# Side-chain swaps in a minibinder against a bacterial DUF86 protein

The target was a bacterial DUF86 domain-containing protein.

Target sequence: MRKEDRERLIRLLDYLKSEVDDYPTFLNLDWEIYQKDKEKRRNVERWIENIVMSSIDIAKILLASENRPIPESYKEILYHVGLIGDFGEEFGKKLSRWASLRNIVAPEYLDTRWKSIKGFIKESEPVYRQLIEGVKKIISAL

Starting minibinder: GPRVYKSPEFRRVQQEYKRAYRRGDEAAQKRLHARARAIAEAAGVEASDSDILTQLLLALLDD

Folding the sequences together gives this model.
Amino acid sequence: MRKEDRERLIRLLDYLKSEVDDYPTFLNLDWEIYQKDKEKRRNVERWIENIVMSSIDIAKILLASENRPIPESYKEILYHVGLIGDFGEEFGKKLSRWASLRNIVAPEYLDTRWKSIKGFIKESEPVYRQLIEGVKKIISAL
Amino acid sequence: GPRVYKSPEFRRVQQEYKRAYRRGDEAAQKRLHARARAIAEAAGVEASDSDILTQLLLALLDD
């Protein structure tokens, strides 16, 4: 791993950890608030974007550091983290699950979008904490 | 890795660096980087500025 890539990786992990520590802020968000409160809706969407994009940037550095090709899609980039260190294919599947929440290419109905966001809030924290710990192990072993 | 990075003296500089980083104090960060390099050099470790910075940044990931 190049020294500049290691430094970028540590700074990205610190950023991601700070965003992941904010899960309590969003645990009580429900459909009524999401539907009616534009500020809280924008806040949770920005928070998810920060987490998902940080994980993609981390994944790109990891793949590049092993001279692996970078896939064209965010979902595949995240899935291929399963090839790195001790993560494994099952982890790659879990990490890639929320890649689409980054891409708001066309408007979604709020109710369909909310179901995805609710799933993220309920289920995603252990996955991102595992990413952080696994990458810390890789950096510490260098 | 070199034992100096686990020494109490180096770890104290790491923790000071983490605090300077959290408050955005760039002048303190530069002084602490120079101090960390001096500690490593006194222990006979050949380390680039980038190697020293990596060791300091690792303090950000401590629980």
């Amino acid at each position: 791993m190049r020294k500049e890539d290691r430094e970028r990786l540590i700074r990205l992990l610190d950023y991601l950890k700070s965003e992941v520590d904010d899960y309590p802020t969003f645990l009580n968000l429900d459909w009524e608030i999401y539907q009616k409160d534009k500020e809280k809706r924008r806040n949770v969407e920005r928070w998810i974007e920060n987490i998902v994009m940080s994980s993609i940037d981390i994944a790109k550095i990891l793949l590049a550091s092993e001279n692996r090709p970078i896939p064209e899609s965010y979902k595949e980039i995240l899935y291929h983290v399963g090839l790195i260190g001790d993560f494994g294919e099952e982890f790659g599947k879990k990490l890639s699950r929320w890649a689409s929440l980054r891409n708001i290419v066309a408007p979604e109905y709020l109710d369909t979008r909310w179901k995805s966001i609710k799933g993220f809030i309920k289920e995603s924290e252990p996955v991102y904490r595992q990413l952080i710990e696994g990458v810390k192990k890789i950096i510490s072993a260098l | 890795g070199p034992r100096v990075y686990k020494s109490p003296e180096f770890r104290r500089v790491q923790q000071e660096y983490k605090r300077a980083y959290r408050r955005g104090d760039e002048a303190a960060q530069k002084r602490l980087h120079a101090r960390a390099r001096a500690i490593a050099e006194a222990a006979g470790v050949e380390a680039s500025d980038s190697d020293i910075l990596t060791q300091l940044l690792l303090a950000l990931l401590d629980d």

All structures and binding changes here came from a model's predictions for each variant, not from measurement.

1. The swap L53→S, in the binder's third helix, scored above the starting design. Leucine had rested against the target's E7, whereas serine only grazed it, and the binder's S48 gained a hydrogen bond to the target's K3. A small polar side chain may have suited the edge of a charged patch better than a greasy one. This mutant became the incumbent, the best design so far and the base for further swaps.

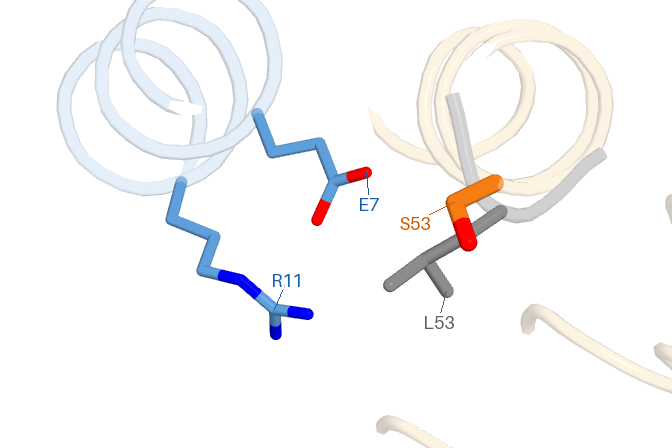
L53→S beside the target's E7 and R11, with the old side chain in gray, the new one in orange and target residues in blue. The close-ups each come from a single predicted structure, whose polar contacts are dashed; a bond that most other predictions lack is treated as absent in the text.

2. With L58→F in the third helix and D62→K in the tail beyond it, computed binding went down. Phenylalanine kept leucine's contact with the target's I10 and also reached I139. Aspartate had brushed the target's K136, but lysine found no lasting partner, and the binder's L61 lost touch with the target's D14. The ring may have crowded the helix, or a positive charge may have been unwelcome near the target's K136. Neither swap was kept.

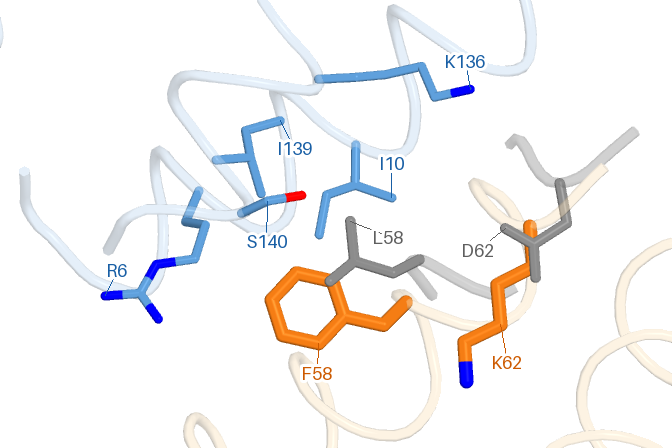
L58→F and D62→K with the target's R6, I10, K136, I139 and S140.

3. Pairing R22→N in the first helix with S48→Y in a loop was predicted to be strongly deleterious. In the incumbent, R22 formed a salt bridge with the target's D14, and S48 hydrogen-bonded to the target's K3. The mutant could not be placed reliably on the target, so its contacts were unknown. Asparagine lacks arginine's charge and reach, and tyrosine is much bulkier than serine, so either could have been responsible. The incumbent stayed.

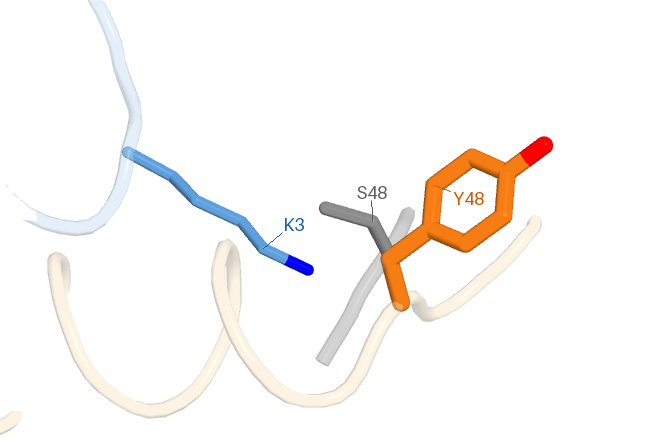
S48→Y near the target's K3.

4. The mutant carrying Y21→L, in the first helix, scored far below the incumbent and was dropped. Tyrosine had made only glancing contact with the target's R11 and D14. Leucine held no steady contact, and the binder's S50 lost its hydrogen bond to the target's E7. Such light contacts hardly explained so large a fall, though the ring may have helped to hold the binder's helices in position.

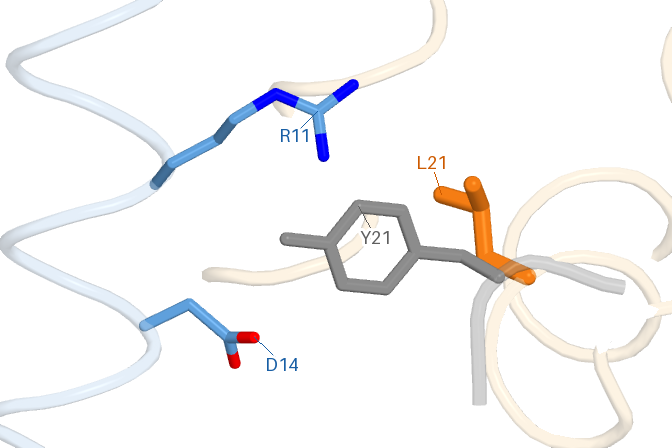
Y21→L with the target's R11 and D14.

5. Next, Y21→R was combined with D63→N at the binder's C-terminus, and computed binding fell steeply. Beforehand, Y21 had skimmed the target's R11 and D14, while D63 had a salt bridge to the target's K17. Afterward, the model found no dependable bound arrangement. Arginine might have been repelled by the target's R11, and neutral asparagine cannot form a salt bridge, but the two effects could not be separated. Both swaps were discarded.

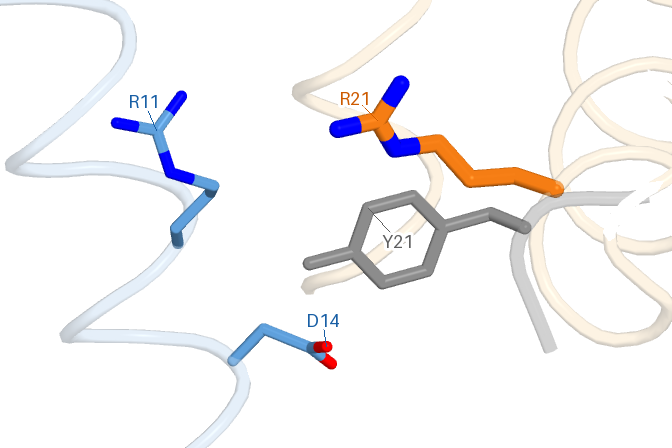
Y21→R with the target's R11 and D14.

6. Together, A34→E in the second helix and T54→I in the third were predicted to be beneficial. Position 34 had no regular contact with the target in either form. Threonine 54 had leaned on the target's R6, whereas isoleucine lay against K3, R6 and E7. These charged residues have hydrocarbon stems, which a branched nonpolar side chain can cover. Elsewhere, the binder's L61 exchanged contact with the target's D14 for I139, S48 lost its hydrogen bond to the target's K3, and D51 lost a salt bridge to the target's R6. Broader packing plausibly outweighed those polar losses, although E34 may also have contributed. The double mutant became the incumbent.

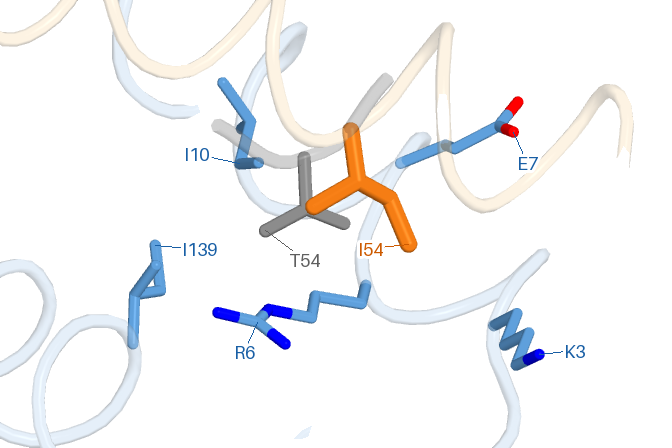
T54→I among the target's K3, R6, E7, I10 and I139.

7. A mutant with G1→R at the N-terminus and R22→H in the first helix was expected to be a stronger binder. Neither residue at position 1 engaged the target consistently. At position 22, the salt bridge to the target's D14 became a hydrogen bond, and the neighboring Y21 settled against the target's R11. The shorter histidine may have let the tyrosine ring sit closer, but neither swap was tested alone. Both were carried forward in the new incumbent.

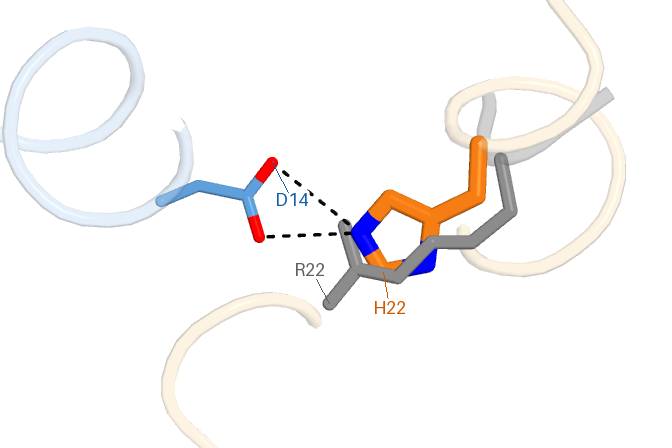
R22→H beside the target's D14.

8. On its own, Y21→G was predicted to be very harmful. The tyrosine had lain against the target's R11, and without it the binder had no convincing position on the target. An aromatic ring offers a broad surface for arginine to rest on, whereas glycine has no side chain and tends to loosen helices. Along with the leucine result, this suggested that the ring itself mattered. Y21 was retained.

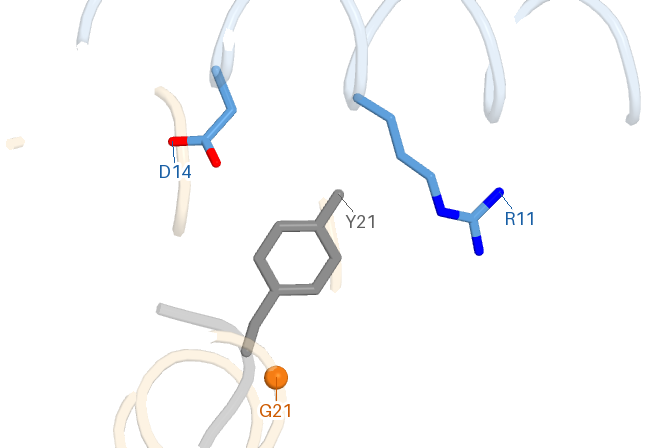
Y21→G with the target's R11 and D14.

9. The swaps H22→N and I54→S, in the first and third helices, sent computed binding sharply down. Histidine had hydrogen-bonded to the target's D14, and isoleucine had covered the target's K3, R6 and E7. The mutant's placement was too uncertain to show what remained. Serine was probably too small and polar to replace that packing, but asparagine at position 22 had also featured in the third mutant's decline, so the blame could not be assigned. The incumbent was unchanged.

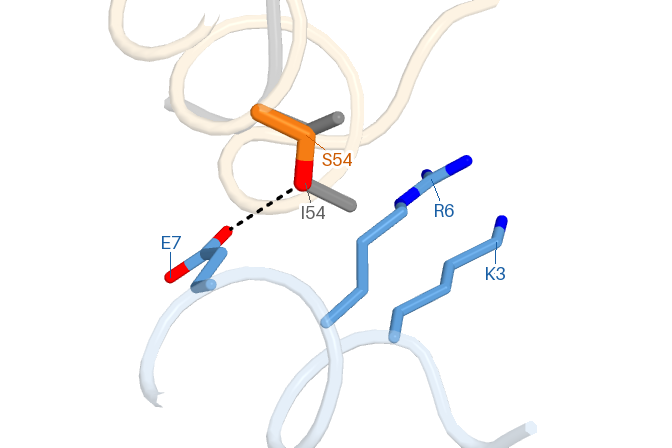
I54→S with the target's K3, R6 and E7.

10. Combining Y17→W in the first helix with L60→R in the third gave a mutant that scored far below the incumbent. Y17 had only just reached the target's R11, while L60 had sat against the target's I10 and D14. No trustworthy complex emerged for the new sequence. Arginine could in principle pair with that aspartate, but it may have been a poor cover for the nonpolar I10, and the larger tryptophan may have lacked room. The pair was set aside.

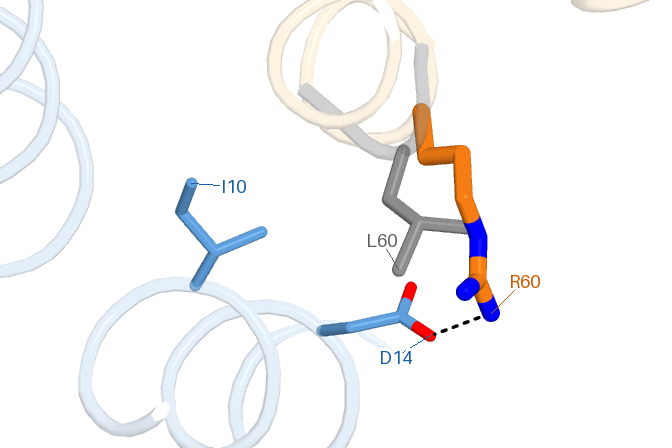
L60→R beside the target's I10 and D14.

11. Two swaps within the third helix, I54→K and L58→P, were predicted to be severely deleterious. I54 had spanned the target's K3, R6 and E7, and L58 had touched its I10. The model could not settle on a binding mode for the mutant. Lysine would bring a positive charge close to the target's K3 and R6, while proline, lacking a backbone amide hydrogen, could distort the helix that supplied most of the interface. Either was a plausible cause, and neither was adopted.

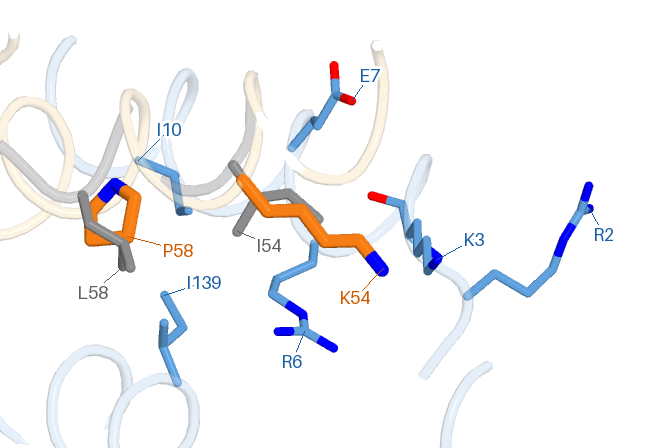
I54→K and L58→P, overlaid on the earlier design's pose, with the target's R2, K3, R6, E7, I10 and I139.

12. The swap S50→E, near the start of the third helix, was predicted to be neutral. Serine had touched the target's K3 and hydrogen-bonded to its E7, whereas glutamate kept only the K3 contact. Either the hydrogen bond was worth little, or a negative charge near the lysine made up for it. With no clear gain, the incumbent kept S50.

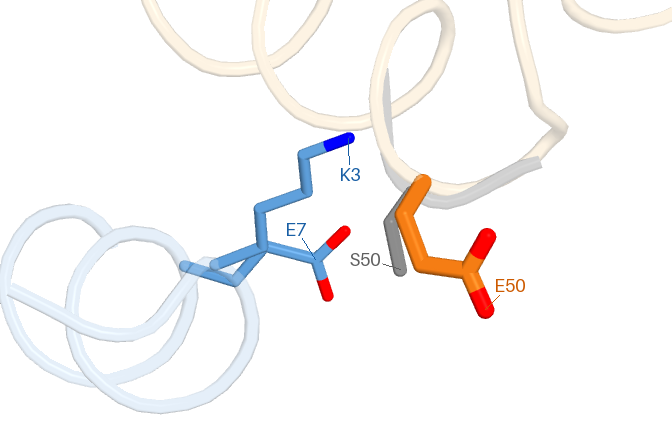
S50→E with the target's K3 and E7.

13. With the reversal H22→R and the terminal swap D63→S, the design was expected to be a weaker binder. Arginine restored the salt bridge to the target's D14 in place of histidine's hydrogen bond, but the binder's Y21 no longer packed against the target's R11. D63 had been paired with the target's K136, though close to the like-charged E133, and serine made only faint contact with K136. The shift at Y21 mirrored the seventh mutant, supporting the idea that histidine helped to seat the ring, but the lost terminal charge could also have mattered. H22 and D63 stayed.

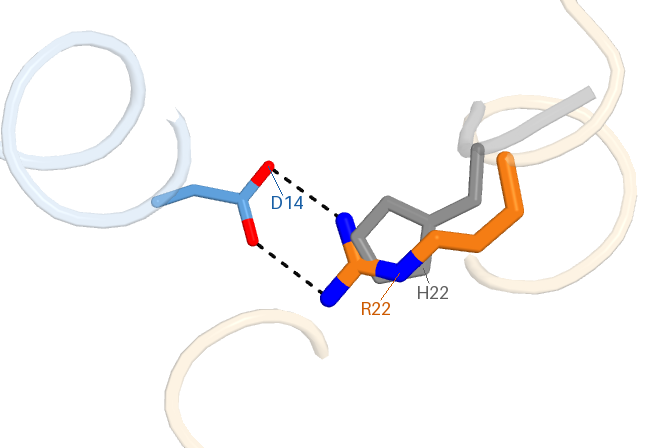
H22→R beside the target's D14.

14. After L57→M, in the middle of the third helix, computed binding dropped a long way. Methionine met the same target residues as leucine, namely E7, I10 and R11, but the adjacent L58 came away from the target's I10. Leucine's compact, branched shape may have fitted this spot in a way that the longer, more flexible methionine could not. An unchanged set of partners was evidently no guarantee of an equal fit, and the swap was rejected.

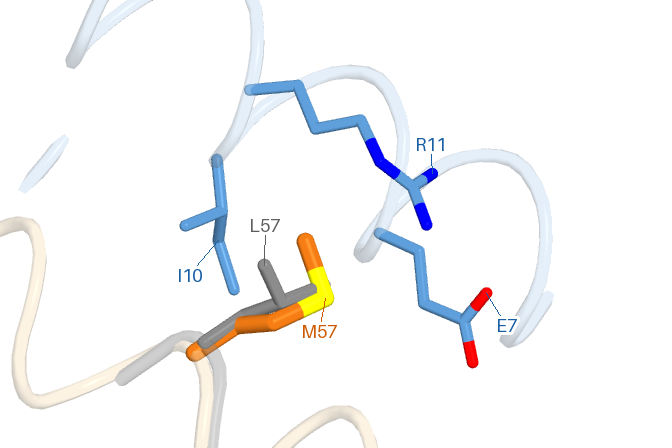
L57→M among the target's E7, I10 and R11.

15. The swap L61→G, at the end of the third helix, was predicted to be highly harmful. Leucine had nestled among the target's I10, L13, K136 and I139, with its backbone hydrogen-bonded to K136. The glycine mutant had no reliable placement. Glycine could in principle still make that backbone bond, so the likelier causes were the loss of nonpolar packing and a floppier helix end. The incumbent stood.

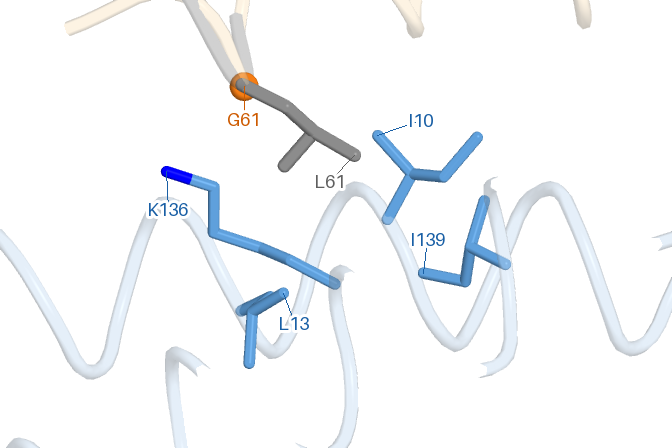
L61→G, overlaid on the earlier design's pose, with the target's I10, L13, K136 and I139.

16. A mutant joining Y21→G with D63→S scored far below the incumbent. The original side chains had provided packing against the target's R11 and a salt bridge to its K136, and the new complex was too uncertain to interpret. Y21→G alone had already produced a similar collapse, so it was probably sufficient here, and little could be learned about position 63. Neither swap went forward.

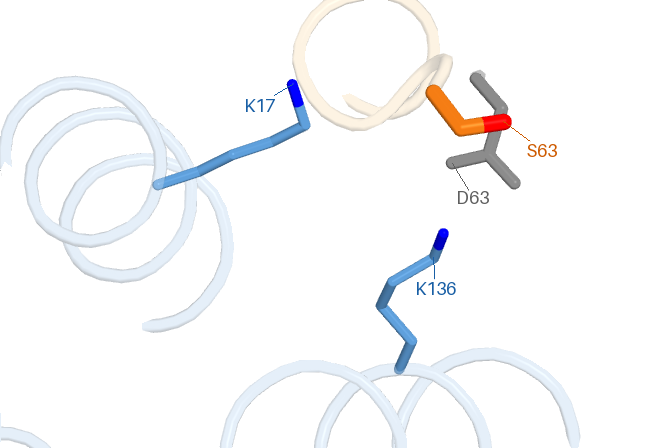
D63→S with the target's K17 and K136.

17. The third-helix swap L57→W was expected to give a much weaker binder. Leucine had fitted among the target's E7, I10 and R11, but with tryptophan the model found no credible way to seat the binder. The double ring was probably too large. Since methionine had also fared badly, this position seemed to depend on shape as well as nonpolar character, and leucine remained.

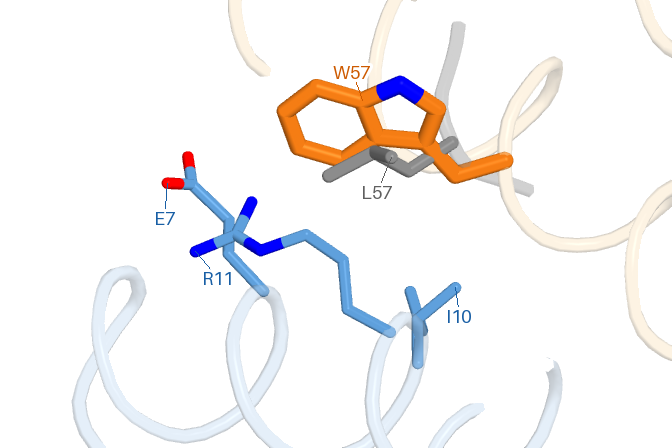
L57→W among the target's E7, I10 and R11.

The best design overall was the seventh mutant, which carried G1→R, R22→H, A34→E, L53→S and T54→I. It scored far above the starting design, and its interface was predicted with confidence.

Final minibinder: RPRVYKSPEFRRVQQEYKRAYHRGDEAAQKRLHERARAIAEAAGVEASDSDISIQLLLALLDD

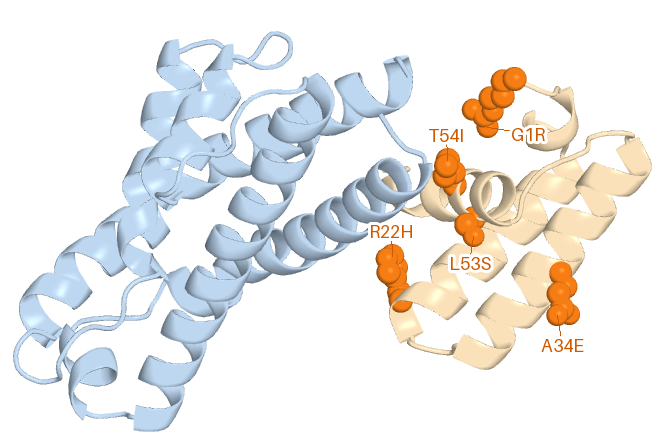
The whole final complex, with the target in pale blue, the binder in pale orange and the side chains that differ from the start as orange spheres.

Against this target, the predictions favored a nonpolar face on the binder's third helix, centered on the target's I10. The binder's I54 covered the target's K3, R6 and E7, while its L57, L58, L60 and L61 gathered around I10, with L61 also reaching the target's L13, K136 and I139. Single swaps gave the clearest support for leucine at binder positions 57 and 61, and for tyrosine at 21 against the target's R11. The case for I54, L58 and L60 rested on paired swaps and was less certain.

Around that core, the predictions favored polar side chains on the binder: serine over leucine at 53 and, more tentatively, histidine at 22 facing the target's D14 and aspartate at 63 near its K136. Position 50 accepted either serine or glutamate. The changes to avoid were removing the ring at 21, putting a longer or bulkier residue at 57 and stripping the side chain from 61. Positive charges at 54 or 60 and proline at 58 were also suspect, though each was tried only alongside another swap.